The starting design is an antibody Fv directed at late endosomal/lysosomal adaptor and MAPK and MTOR activator 5 from Synchytrium. It sits across several of the target's strands and their neighboring loops.

Target sequence: MEKDLTSALDALANTPKVKGVIAVDSQGLPLGHRGSAEASASPLFESISSKATKIVSQISNGTGLDVLITVESDMQTLYIQRNTDVTIGIYKASQ

Starting design: VH: QVQLQESGAEVMKPGASVKISCKATGYISTDNVTEWMKQRPGGGLEYIGEIDLDSGKTYYNEKFKGKATFTADTSSNTAYMQLSSLTSEDSAVYYCARWFGRQQYWGQGTTLTVSS VL: DIELTQSPATLSVTPGDSVSLSCRASQSLYRQLHWYQQKSHEPPRLLIKYASELLSGIPSRFSGSGSGTDFTLSINSVETEDFGMYFCGQDFIGPPTFGGGTKLEIK

Predicted structure:
Amino acid sequence: MEKDLTSALDALANTPKVKGVIAVDSQGLPLGHRGSAEASASPLFESISSKATKIVSQISNGTGLDVLITVESDMQTLYIQRNTDVTIGIYKASQ
Amino acid sequence: QVQLQESGAEVMKPGASVKISCKATGYISTDNVTEWMKQRPGGGLEYIGEIDLDSGKTYYNEKFKGKATFTADTSSNTAYMQLSSLTSEDSAVYYCARWFGRQQYWGQGTTLTVSS
Amino acid sequence: DIELTQSPATLSVTPGDSVSLSCRASQSLYRQLHWYQQKSHEPPRLLIKYASELLSGIPSRFSGSGSGTDFTLSINSVETEDFGMYFCGQDFIGPPTFGGGTKLEIK
């Protein structure tokens, strides 16, 4: 777990324009972070991820869909993805 | 209209260094990042890295660390890529690219030939 | 690094044929996959971003589909101007990477 997660966080953090990355568990507790991401935001990432998944499942006739949440602002784009029990947040400079 | 103009083709000997330029004109975006790509004969594309002309911050693909070095002249909106210790494996077309709005613009390409 | 595998390597067709080009990623990219066209002696040109978003000025005969690890570029009724190289590329995870390309050539 730790080695696979560490490798994933490192790969995402070593992506051009990425400012920070954070991984959180299904209870919103931090599993690790890189760069500008702060562990204090962990509950928000989990909450956004679970609520978005719930909305998508109501629109579609399925569950377990691969969801990528994108939040755009003037300075940064936030990506939130969910893989089973892990939510990953990515802060990336806006284009 | 956004245009990226690269410096002209180069023929170099092994062991030499070369500096390729990429000048942007018509650019009005807040994003001032120039990306660099390599395309060998046969068509394969490789990302080399990028430089933010405003901050000078660089990102290098690990494969090109020690080979490529980026610099910039913000006043002329020109990015530079220096390739060092040239070998025949460095023979390729080199492109710069930039985003403007929702579109990506590419330079015309700089052909580098390294031969003895 | 994310590996993108394109198939077939070469696709020989007659104008008017409809074709599909495949790109497979070594791990899920969701929809964060782009398609590029490169004609002879020209730089690459972005055709489709985010798997299916057609850029302004690109003919509607081009379309993209797929998500996760499997992506498809489709050309409905190929025109003579469409012959050339097609690449998929990603800039979502790690260093940006490209597929090896598919050459679309006249039969």

Every structure and outcome here is computed, and none has been checked by experiment. Numbering is sequential along each chain. Binder residues carry VH or VL, and unlabeled residues belong to the target.

VH E35 and VH E50 form salt bridges with K17, VH Y47 and VH Y59 lie against P16, and VH W99 meets Q95. VL Y30, VL Q32 and VL F92 gather around L68. This is the first template, meaning the best design so far, on which each candidate is built.

What VH V33H + VL D91N does, basically, is leave predicted binding as it was. VH H33 reaches K17, where valine made no lasting contact, and VL N91 keeps its backbone hydrogen bond to K92 while adding a bond to Q95. The extra contacts bring no clear benefit, and the template stays.

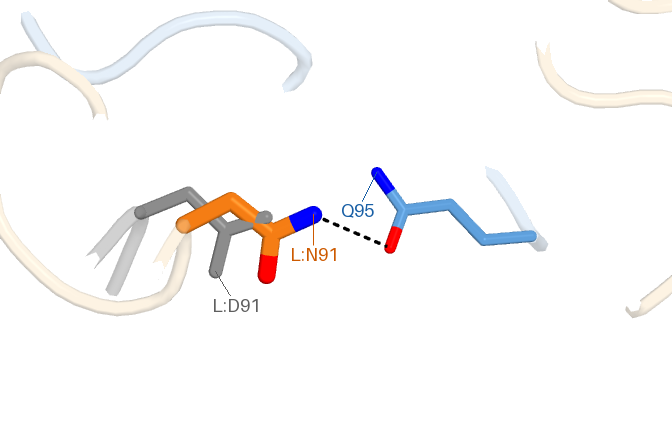
VL D91N beside Q95, with the old side chain gray, the new one orange and target residues blue. Each close-up shows one of several predicted models, with close polar atoms joined by dashes; the text goes by what most predictions agree on, which may be fewer bonds.

Engineered into the template, VL Q32R + VL F92G + VL G94T greatly loosens predicted binding. The Fv has no reliable placement, so only the old contacts offer clues. VL F92 covered L68, Y79 and I90, which glycine cannot do, while VL Q32 touched L68 and VL G94 bonded to T15 through its backbone. Stripping the hydrophobic cover is one plausible cause.

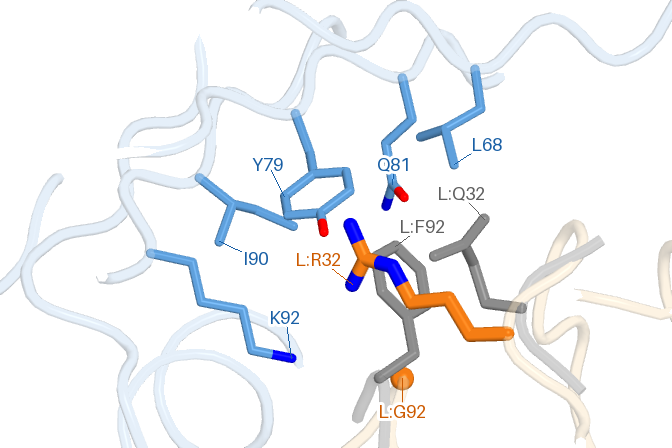
VL F92G and VL Q32R laid onto the earlier pose, near L68, Y79 and I90.

Incorporating VH V33H + VL R31N + VL D91N is expected to boost affinity, and this candidate becomes the template. VL N91 again bonds to Q95, but now the Fv shifts: VH H33 hydrogen-bonds to K19, and VH D52 forms a salt bridge with it. VL R31N is the only difference from the first candidate, yet neither residue at that position holds a steady target contact, so its effect seems indirect.

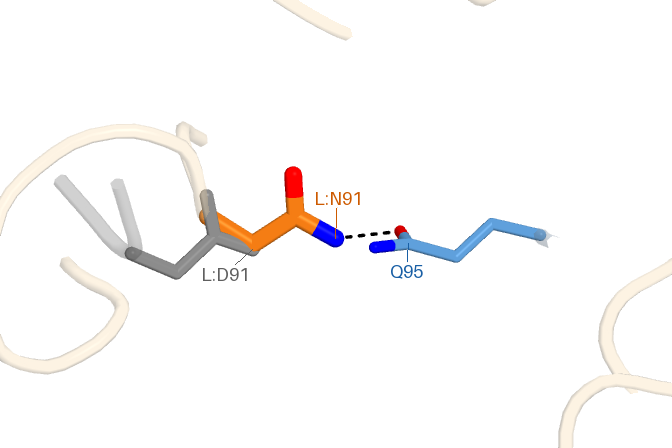
VL D91N shown with Q95.

With VH W99N + VL Y50H, the binder outperforms the template in the prediction and replaces it. VH N99 rests against Q95 as tryptophan did, and VL H50 only brushes E72, where tyrosine also grazed Y79 and Q95. Elsewhere, VH Y47 regains contact with P16 and VL Q32 loses a bond to Y79. These contacts do not readily explain the gain.

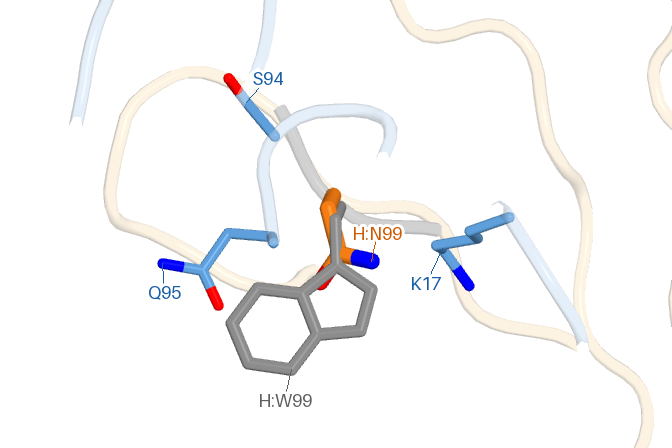
VH W99N near K17, S94 and Q95.

Judged against the template, VH H33Y + VH K57R confers no real change in modelled binding. Tyrosine spreads over K17, K19 and A93 but gives up histidine's hydrogen bond to K19. Arginine bonds to the backbone of A13 and V18, which lysine hardly reached. Gains and losses may cancel, and the template stands.

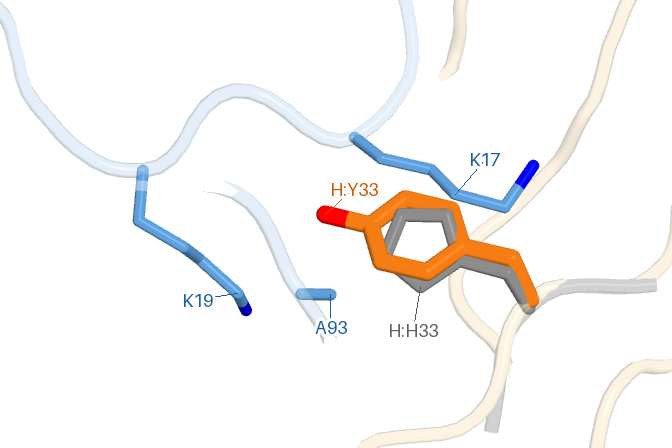
VH H33Y among K17, K19 and A93.

What VH G101Y + VL N91I + VL G94D does is sharply reduce predicted binding, leaving no dependable pose. VL N91 had a backbone bond to K92, VL G94 skimmed T15 and P16, and VH G101 had no steady contact. Replacing two glycines may crowd the loops or restrict their shape, though no single substitution can be blamed.

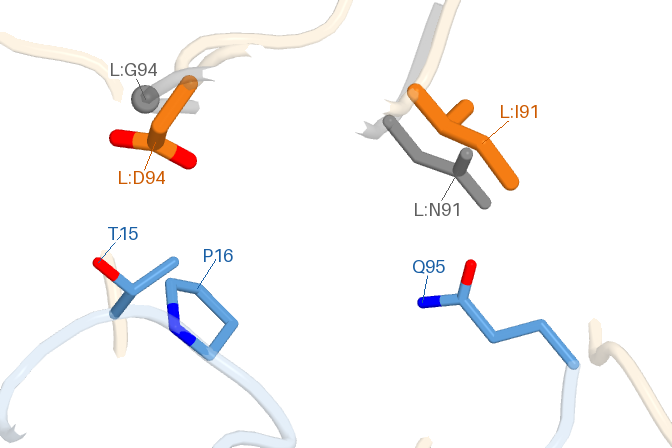
VL N91I and VL G94D with T15, P16 and Q95.

Built into the template, VH Y59L + VL Y30F loosens modelled binding severely, and the complex again has no convincing arrangement. VH Y59 lay along N14, T15 and P16, a stretch leucine may cover less well. VL Y30 hydrogen-bonded to D66 while resting on D66, V67 and L68; phenylalanine keeps the ring but lacks the hydroxyl. Either loss could matter.

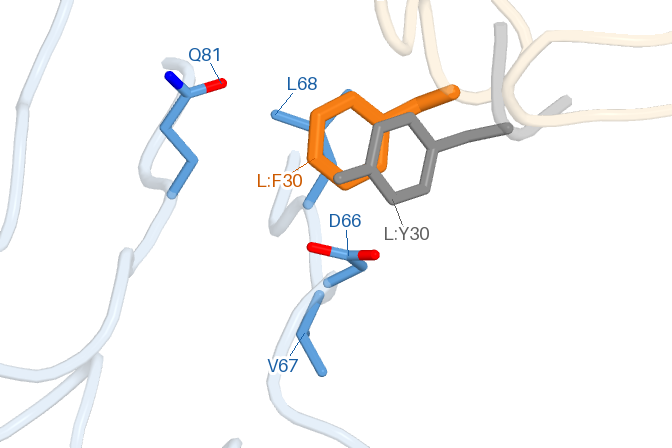
VL Y30F near D66, V67, L68 and Q81.

Incorporating VH T30E + VL G94K is expected to cut affinity steeply, with no trustworthy pose to inspect. The old residues only grazed the target, VH T30 at M75 and VL G94 at T15 and P16. A long lysine may fit poorly beside that loop, but this is an inference.

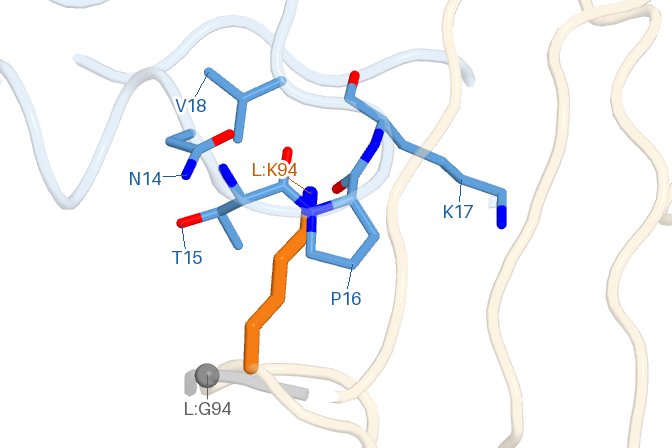
VL G94K laid onto the earlier pose, beside the loop from N14 to V18.

Carrying VH D31Q + VH N99F, the binder is predicted to outperform the template and takes its place. Where aspartate made only glancing contacts, the longer, neutral glutamine lies against A93 and S94 and bonds to the S94 backbone. Phenylalanine keeps the Q95 contact and adds K17, whose long aliphatic stem suits a ring. VL K49 and VL N91 also gain bonds to Q95, so the pair appears to secure the target's C-terminal tail.

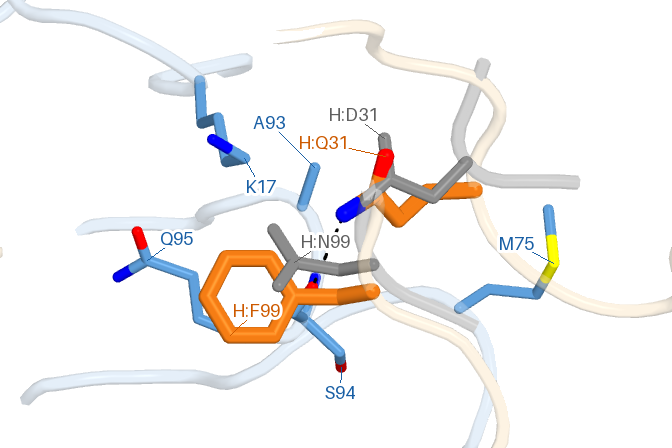
VH D31Q and VH N99F with K17, A93, S94 and Q95.

Against this template, VH Q31F + VH D52G + VH K57M confers much weaker predicted binding. Phenylalanine loses the hold on A93 and S94, glycine removes the salt bridge to K19, and methionine drops a faint contact with V18. The Fv shifts, and VH H33 lets go of K19 too. The lost polar anchors probably account for much of the decline.

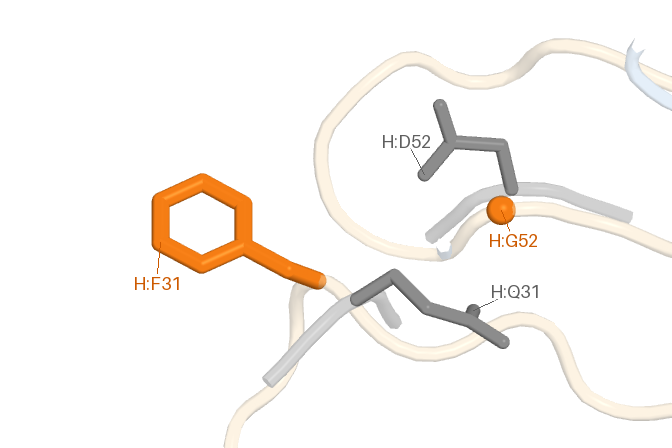
VH Q31F and VH D52G, with the old binder laid onto the new pose.

The effect of VH F99Q + VL N91Y + VL G94T is a large drop in computed binding. Glutamine only skims K17 and Q95, and tyrosine forfeits asparagine's bonds to K92 and Q95. Threonine does settle against P16, but that apparently cannot offset a looser grip on the tail.

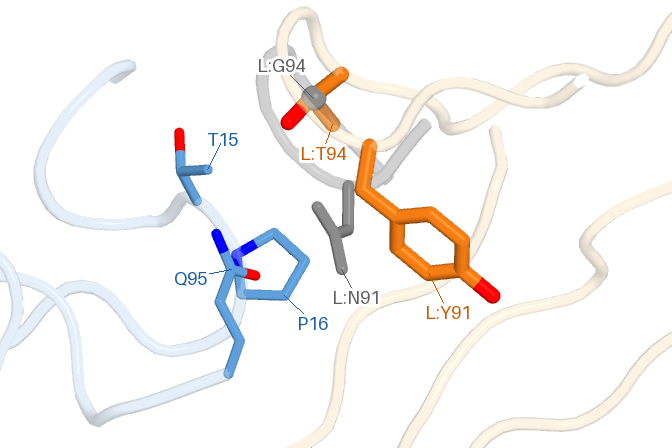
VL N91Y and VL G94T near T15, P16 and Q95.

Introduced into the template, VH D52Y + VH K57V + VH R102N greatly weakens predicted binding. Two salt bridges disappear, VH D52 with K19 and VH R102 with E72, and the Fv shifts. Tyrosine merely grazes K17, while valine and asparagine find no steady partner. Neutral side chains seem to be poor substitutes for these matched charges.

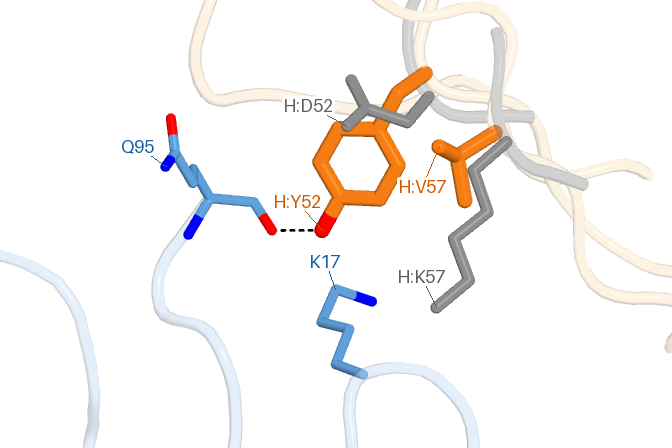
VH D52Y and VH K57V, with the old binder laid onto the new pose and K17 and Q95 drawn.

Incorporating VH H33Q + VH R102A is expected to lower affinity substantially. Alanine cannot pair with E72, and glutamine loses the K19 bond and most of the K17 contact. VH D52 also parts from K19. Since tyrosine was tolerated at VH 33 in an earlier candidate, a ring there may help organize both lysines.

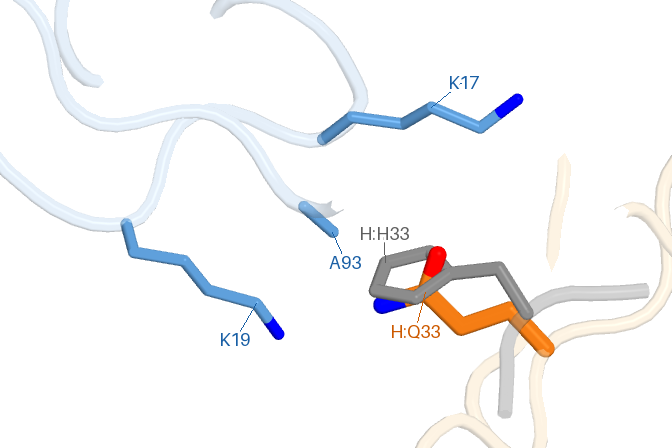
VH H33Q beside K17, K19 and A93.

With VH R102G + VL G94L, the binder falls far below the template in the prediction. Leucine gains contact with P16, but the E72 salt bridge is gone again. VL H50 now bonds to E72, yet VL E53 also sits close to that glutamate, a likely source of repulsion.

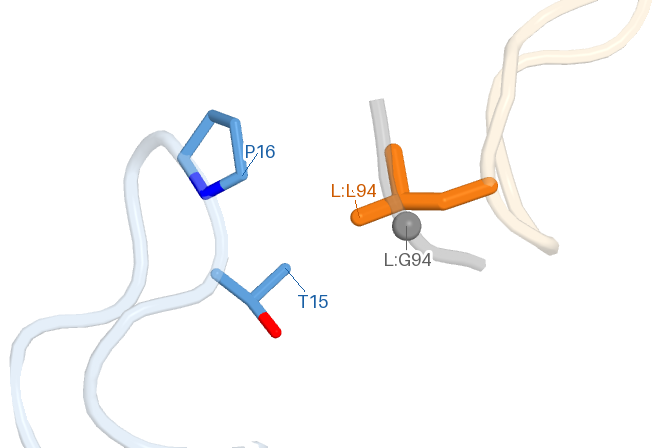
VL G94L next to T15 and P16.

Judged against the template, VH S29D + VH Q31D confers greatly diminished modelled binding. VH D29 loses serine's light touch on M75, and VH D31 scarcely reaches S94, giving up the backbone bond and the A93 contact. This supports a role for glutamine's reach, although the second added negative charge may also hurt.

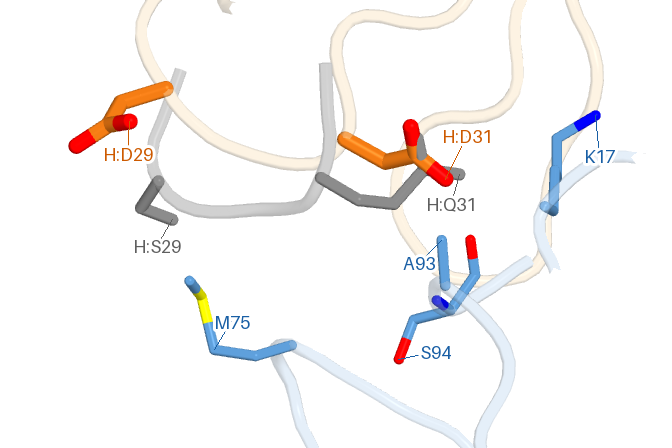
VH Q31D and VH S29D near M75, A93 and S94.

The best design overall is therefore the template established by VH D31Q + VH N99F. Relative to the start, it carries VH D31Q + VH V33H + VH W99F + VL R31N + VL Y50H + VL D91N. Its predicted binding is far better, and its interface is modelled with confidence.

Final design: VH: QVQLQESGAEVMKPGASVKISCKATGYISTQNHTEWMKQRPGGGLEYIGEIDLDSGKTYYNEKFKGKATFTADTSSNTAYMQLSSLTSEDSAVYYCARFFGRQQYWGQGTTLTVSS VL: DIELTQSPATLSVTPGDSVSLSCRASQSLYNQLHWYQQKSHEPPRLLIKHASELLSGIPSRFSGSGSGTDFTLSINSVETEDFGMYFCGQNFIGPPTFGGGTKLEIK

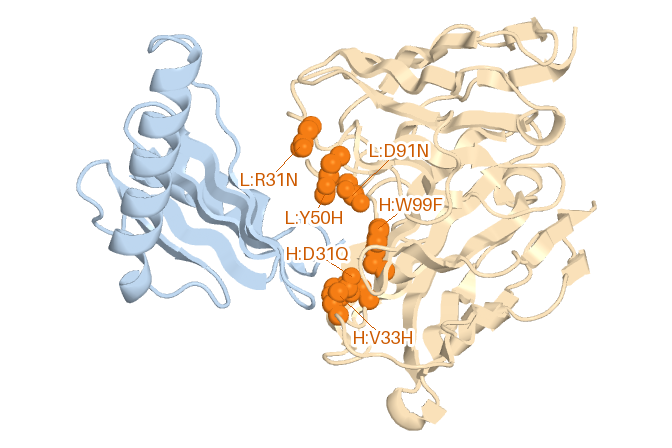
The final complex, with the target pale blue, the binder pale orange and side chains that differ from the start as orange spheres.

Against this target, the predictions favor matched charges: acids at VH 35 and VH 50 for K17, aspartate at VH 52 for K19, and arginine at VH 102 for E72. They favor rings at VH 33 and VH 99 against K17, tyrosines at VH 47 and VH 59 on P16, and VL Y30 and VL F92 over L68. The tail from K92 to Q95 suits neutral hydrogen-bonding partners, glutamine at VH 31 and asparagine at VL 91.

The predictions argue against breaking those salt bridges, stripping the aromatic cover or replacing VL G94, where every candidate with a larger residue fares much worse. Because substitutions always come in groups, these preferences are firmer as a pattern than as verdicts on single residues.